The target is an AMP-binding enzyme from Campylobacter upsaliensis.

Target sequence: ELGEIEAVLNSHEKIKNSACIFKDDKLIAFYESEEELDLKGFCKQKLPPYMIASSFVRVEKFTLNANGKIDRKILSERA

Starting minibinder sequence: DEIKKKVEKAVEEMKKELEKLDENDYVQKVLPLEDGKIYVVVTADVDKNGKKKLYLAYYNEDGKLLGVFEEEVQ

Predicted complex (target, then binder):
Amino acid sequence: ELGEIEAVLNSHEKIKNSACIFKDDKLIAFYESEEELDLKGFCKQKLPPYMIASSFVRVEKFTLNANGKIDRKILSERA
Amino acid sequence: DEIKKKVEKAVEEMKKELEKLDENDYVQKVLPLEDGKIYVVVTADVDKNGKKKLYLAYYNEDGKLLGVFEEEVQ
Repeated sequence: ELGEIEAVLNSHEKIKNSACIFKDDKLIAFYESEEELDLKGFCKQKLPPYMIASSFVRVEKFTLNANGKIDRKILSERA
Repeated sequence: DEIKKKVEKAVEEMKKELEKLDENDYVQKVLPLEDGKIYVVVTADVDKNGKKKLYLAYYNEDGKLLGVFEEEVQ
């Protein structure tokens, strides 16, 4: 599940939150962090190859929807 | 059918990409099917020992993994 990818990313000490979406022909992982990170190796150690995102995009802070959850619609528009 | 042809084409493309990969590297292509109700993630992976594999992972639109098929490539 995509939630498994997010859980692994959230275990990273420098990642505050994460969200994965499908857009176009890519599986994109957005991560909230104060710095750019190289996450392919980190994820490769913890996840099967088919669960590792093709692209990692840093956000400074996620936009939340009315329910207080990450607004994935806005992420799809940014990618 | 047309879905099967799309998947077969992507598999052949990814087998070619697999031949170009270095050890411990991967490349992916995602195919949206059924107007985004199903996503097929095609992953070409070379492990640290040089073993080549191709994975087809099927997800629904909510991101739930429906199934995975793998093939070792020579």

All structures and binding effects described here are model predictions, untested by experiment.

## Candidate 1: Q28→N, E72→R

Swapping Q28→N and E72→R is expected to help. In the binder's first strand, Q28 hydrogen-bonds to the target backbone at P49, I52 and S54. The shorter N28 loses the P49 bond but keeps bonds to I52 and S54 and nestles against S54. Loop position 72 makes no lasting target contact, so N28 is the likelier cause. Both swaps enter the parent, the best design so far.

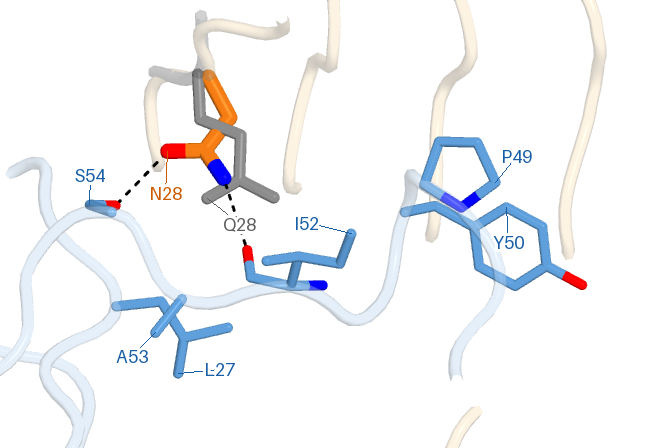
Q28→N near target P49, I52 and S54, with the old side chain gray, the new one orange and target residues blue. Here and below, any dashes link polar atoms that lie close in one sampled model; the text goes by what most predictions agree on, which may be fewer bonds.

## Candidate 2: Y26→R

The calculation disfavors Y26→R. The first-strand tyrosine lies against target K40, K44 and I52 and hydrogen-bonds to the A53 backbone. Arginine loses K40 and A53 and brings positive charge near K44, probably causing repulsion. The parent is unchanged.

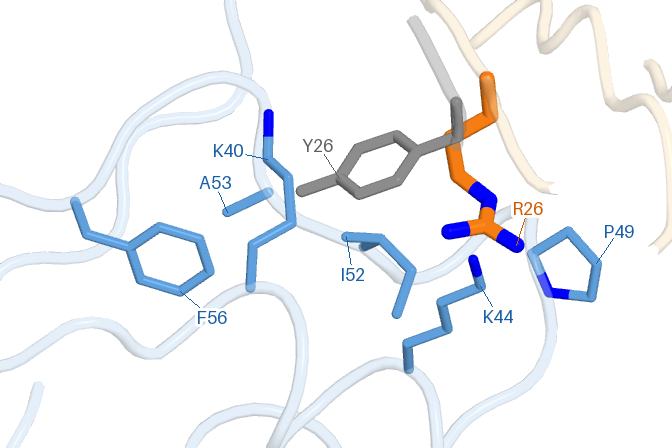
Y26→R beside target K40, K44, I52 and A53.

## Candidate 3: Y39→L, Y55→R, L65→V

Together, Y39→L, Y55→R and L65→V have a strongly negative predicted effect. Binder position 39 still meets target F22, and loop position 65 remains peripheral. In the third strand, Y55 covers target P49 and Y50, whereas arginine reaches only Y50. The salt bridge from binder D45 to target K44 also disappears. Lost aromatic packing may contribute, and the swaps are dropped.

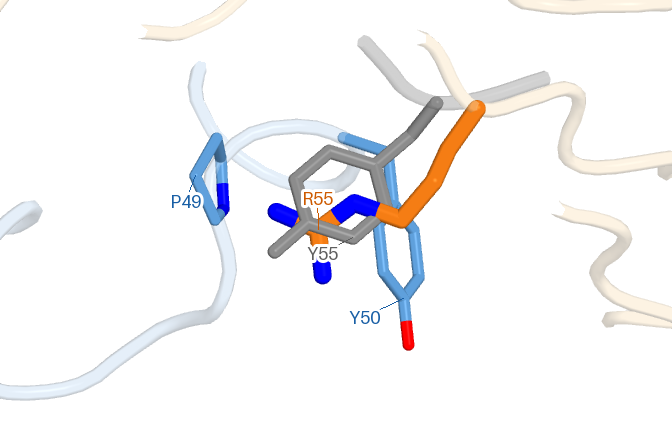
Y55→R beside target P49 and Y50.

## Candidate 4: Y26→R, N28→Y, Y59→M

Combining Y26→R, N28→Y and Y59→M is expected to hurt badly. The model cannot place this binder reliably, so its contacts are unknown. All the replaced side chains hydrogen-bond to the target in the parent, including Y59 to the Y50 backbone. Only R26 has been tried alone, and the parent stays.

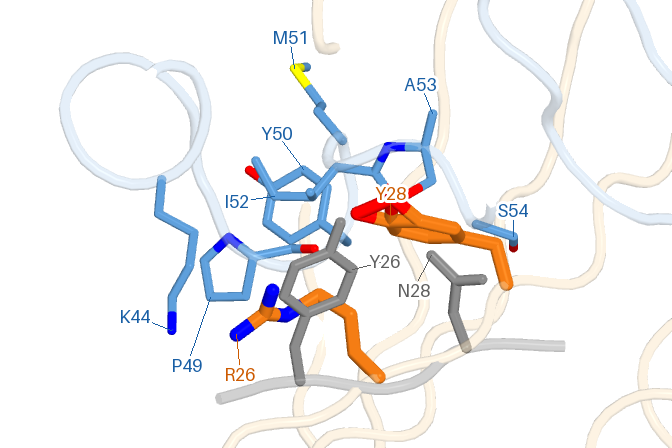
N28→Y and Y26→R near target K44, I52, A53 and S54.

## Candidate 5: Y26→V, T43→S, K64→R

The set Y26→V, T43→S and K64→R is disfavored by the calculation. V26 retains target K44 and I52 and adds P49, but loses K40 and the A53 bond. In the second strand, S43 keeps P49 and gains a bond to the target's Y50 backbone, while position 64 only grazes target E1. These mixed changes identify no clear cause, and none is kept.

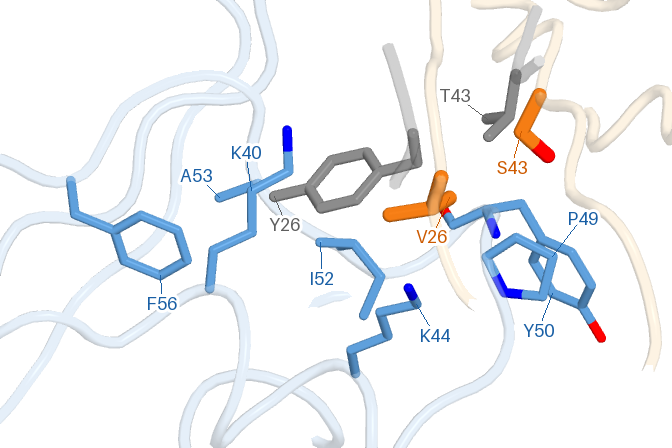
Y26→V and T43→S near target K44, P49, Y50 and I52.

## Candidate 6: V30→L, Y39→S

For V30→L with Y39→S, the predicted effect is negative. At the binder's first strand, V30 fits against target F22, D25, K26 and L27. Leucine keeps the backbone bond to D25 but loses L27. S39 still touches F22, though binder V41 no longer does. Poorer coverage of this hydrophobic patch is a plausible cause, and the parent stands.

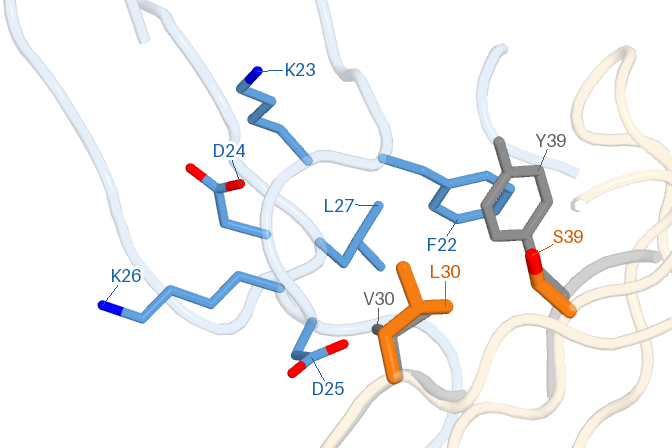
V30→L and Y39→S near target F22, D25, K26 and L27.

## Candidate 7: Y26→K, Y59→E

The calculation strongly disfavors Y26→K with Y59→E, and no dependable binding orientation emerges. In the parent's arrangement, the new lysine would face target K40 and K44, and the glutamate would replace a ring beside target E1 and F22. Either like-charge pairing could be responsible. Both swaps are discarded.

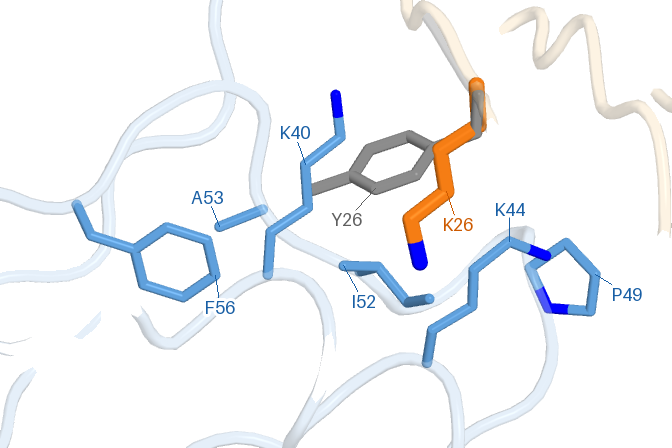
Y26→K, overlaid on the parent's pose, near target K40, K44 and I52.

## Candidate 8: P32→V, Y55→I, L65→Q

Introducing P32→V, Y55→I and L65→Q is expected to hurt. Binder positions 32 and 65 stay at the fringe of the interface. I55 touches target Y50 but, like arginine earlier, misses P49, suggesting that a broad ring spans the pair better. Binder Y59 also loses its bond to the Y50 backbone. The parent is retained.

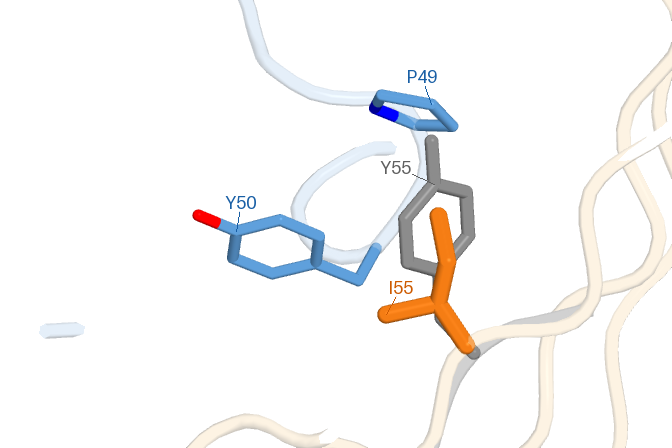
Y55→I beside target P49 and Y50.

## Candidate 9: V7→I, Y26→V, Y59→W

The predicted effect of V7→I, Y26→V and Y59→W is positive. In the third strand, W59 gives up tyrosine's bond to the target's Y50 backbone but extends its contacts beyond E1 and F22 to L2 and M51. V26 keeps target K40, K44 and I52, trading the A53 bond for a backbone bond to K40. Helix position 7 lies off the interface. Since V26 also appears in a disfavored candidate, the larger nonpolar surface of W59 is the likelier benefit, though it is not isolated. All three swaps carry forward.

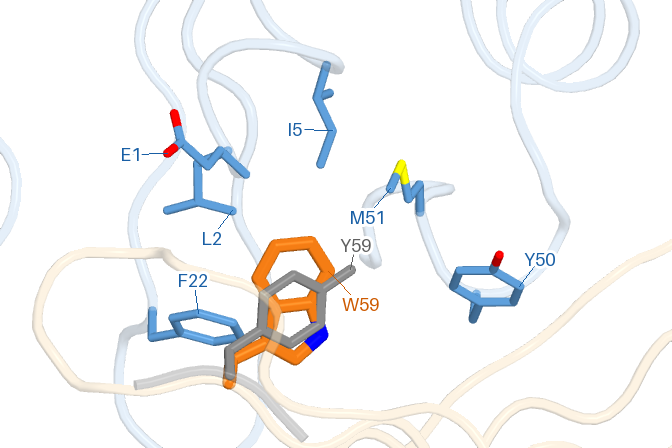
Y59→W among target E1, L2, F22 and M51.

## Candidate 10: V26→F, D45→Y, W59→Y

Applied together, V26→F, D45→Y and W59→Y are disfavored by the calculation. F26 keeps valine's packing partners without the backbone bond to target K40. In the second strand, Y45 retains target P49 but cannot replace aspartate's salt bridge to K44. Y59 regains the target Y50 bond while giving up L2 and M51. Any of these losses could matter, and the parent remains.

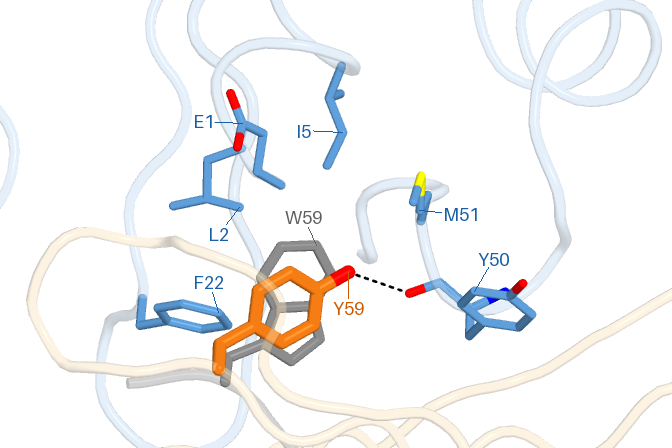
W59→Y near target L2, F22, Y50 and M51.

## Candidate 11: N24→G, D45→E

Pairing N24→G with D45→E is expected to hurt. Binder position 24 goes from skimming target K44 to bonding with it through the backbone. E45 keeps its charge and its contact with target P49, yet loses the K44 salt bridge, perhaps because it is too long. Binder D25 also loses its bridge to target K40. Neither swap is adopted.

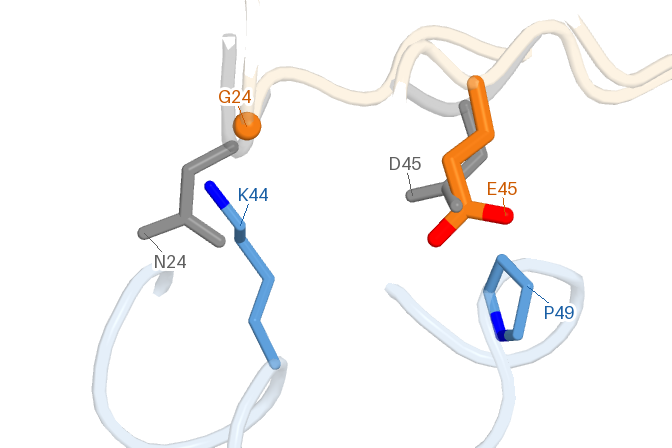
D45→E and N24→G near target K44 and P49.

## Candidate 12: N24→Q, V30→N, D45→K

A large negative effect is predicted for N24→Q, V30→N and D45→K. Q24 remains marginal. The polar N30 gains a bond to the target's K26 backbone but loses L27. K45 reverses the charge facing target K44, and both that salt bridge and binder D25's bridge to target K40 vanish. Poorer charge matching and packing probably combine, so the parent stays.

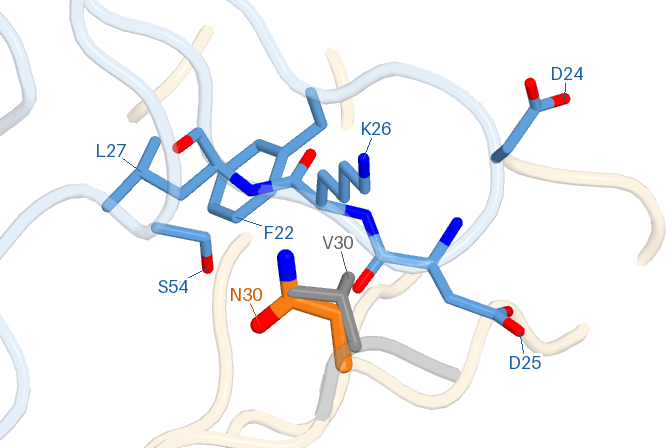
V30→N near target F22, D25, K26 and L27.

## Candidate 13: D25→Y, V30→L, Y39→E

The combination D25→Y, V30→L and Y39→E is heavily disfavored by the calculation. Tyrosine at binder position 25 removes the salt bridge to target K40 and only brushes K44, and binder D45's bridge disappears too. L30 again misses target L27, while E39 sets a charge against the nonpolar F22 ring. Each change is a plausible liability, and none is kept.

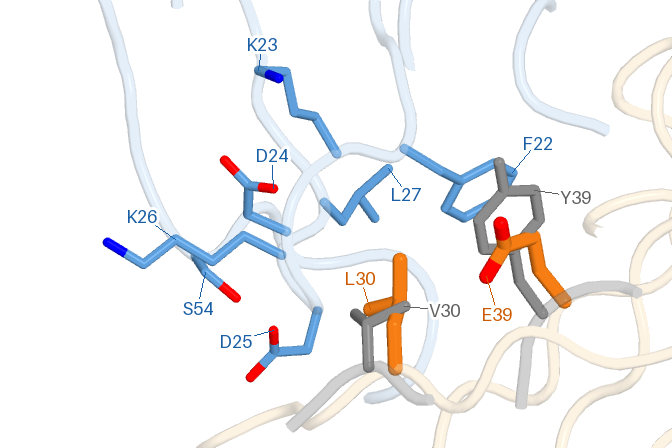
V30→L and Y39→E near target F22, K26 and L27.

## Candidate 14: K29→N, V30→W

Swapping K29→N and V30→W is expected to hurt substantially. N29 loses lysine's faint contact with target D25. W30 touches the same residues as valine, including L27, but lacks the backbone bond to target D25. Binder N28 also separates from target S54, and V41 from F22, suggesting that the bulky ring displaces the strand. The parent is unchanged.

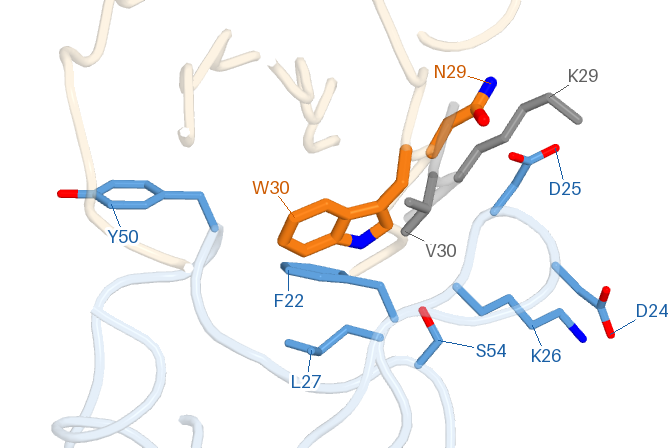
V30→W and K29→N near target F22, D25, L27 and S54.

## Candidate 15: D45→E, K48→E

With D45→E and K48→E, the predicted effect is negative. Binder loop position 48 has no persistent target contact in either form. E45 again touches target P49 without bridging to K44, supporting the inference that aspartate's length matters as well as its charge. Both swaps are dropped.

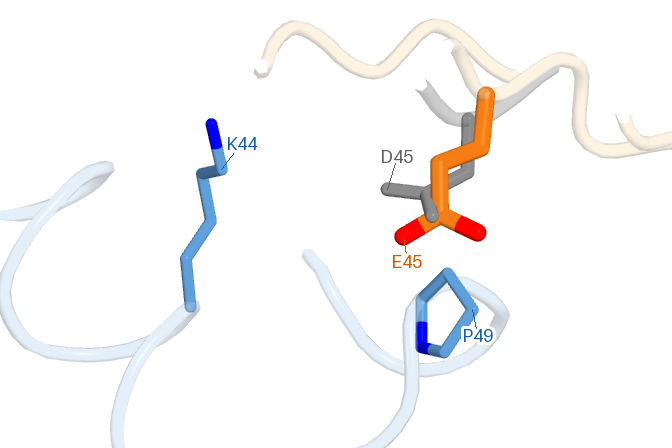
D45→E beside target K44 and P49.

## Candidate 16: G63→V

The calculation favors G63→V. In the parent, this loop glycine forms a backbone bond with target L2. Valine gives that up and settles against target C20, I21 and F22. Binder W59 exchanges target E1 and L2 for I5, and V30 loses its backbone bond to target D25. The added hydrophobic packing apparently outweighs the lost bonds, and this candidate becomes the parent.

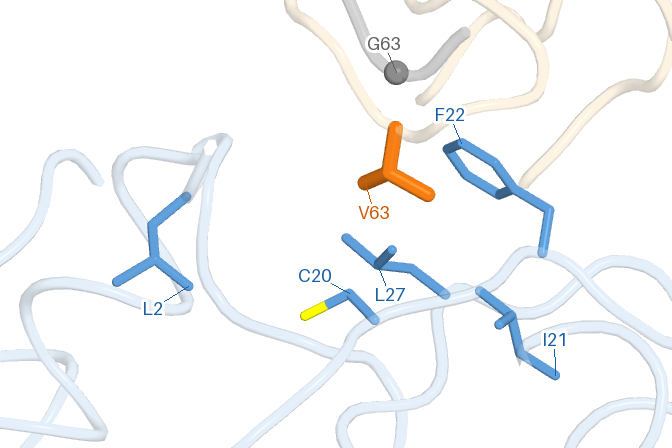
G63→V near target L2, C20, I21 and F22.

## Candidate 17: D1→N, K4→R

The predicted effect of D1→N and K4→R is essentially neutral. Both sit near the binder's N-terminus and make no sustained target contact before or after, consistent with the result. The parent is kept.

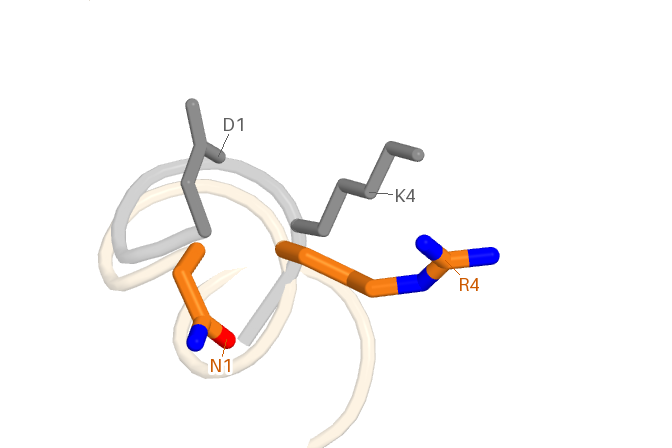
D1→N and K4→R, with no target residue close enough to draw.

## Candidate 18: V26→L, P32→A

Together, V26→L and P32→A are expected to hurt severely, and the binder's placement becomes uncertain. In the parent, V26 bonds to target K40 and rests against K44 and I52, while P32 contacts target D25. Leucine's different shape or the loss of proline's rigidity might unsettle the first strand, but no contacts are available to tell. Neither swap is retained.

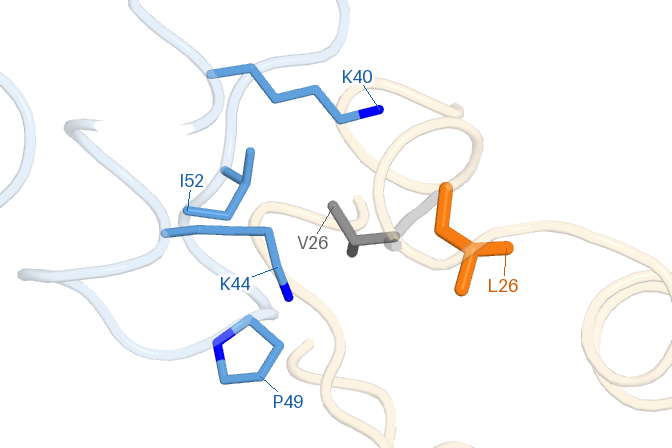
V26→L, overlaid on the parent's pose, near target K40, K44 and I52.

## Candidate 19: V11→A, D35→G, Y58→F

The calculation disfavors V11→A, D35→G and Y58→F. None of these binder positions holds a steady target contact. V26 even gains target P49, and V30 recovers its bond to target D25, so the contacts do not explain the result. The binder's own fold may be affected, and the parent stands.

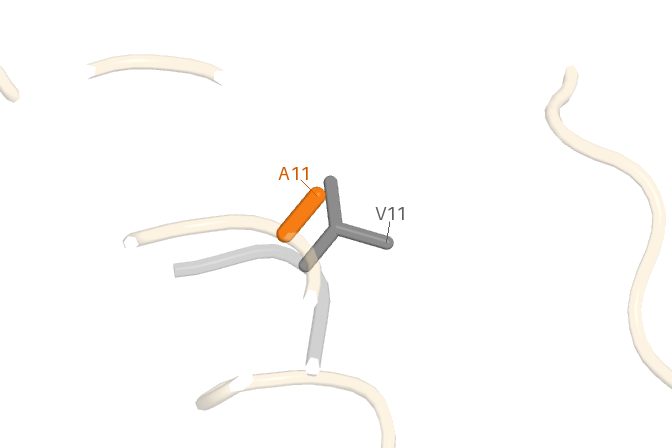
V11→A, with no target residue close enough to draw.

## Final design and target preferences

Candidate 16 is the best overall, carrying V7→I, Y26→V, Q28→N, Y59→W, G63→V and E72→R. Its predicted binding is much better than the starting design's, and its interface is modelled with confidence.

Final sequence: DEIKKKIEKAVEEMKKELEKLDENDVVNKVLPLEDGKIYVVVTADVDKNGKKKLYLAYWNEDVKLLGVFEERVQ

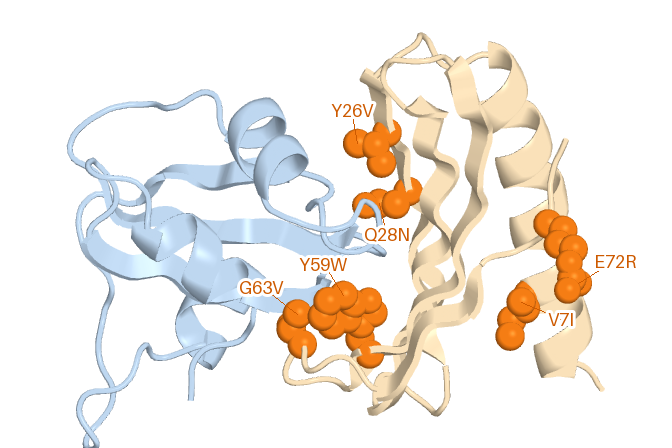
The final complex, with the target pale blue, the binder pale orange and side chains that differ from the start as orange spheres.

The predictions favor hydrophobic coverage around target F22, supplied by binder V30, Y39, V41, W59 and V63. Tryptophan at 59 also reaches target I5 and M51, and valine at 63, the only gain from a lone swap, reaches C20 and I21. Position 30 appears to need a compact, nonpolar side chain. Target P49 and Y50 are best spanned by a ring at binder position 55, supported by T43, A57 and V68.

On the polar side, the predictions favor binder D25 and D45 opposite target K40 and K44, V26 against K44 and I52, and N28 bonding to I52 and S54. They argue against positive charge at binder position 26, replacing D45 even with glutamate, enlarging V30, or removing the rings at 39, 55 and 59. Apart from Y26→R, these cautions rest on combined swaps and remain inferences.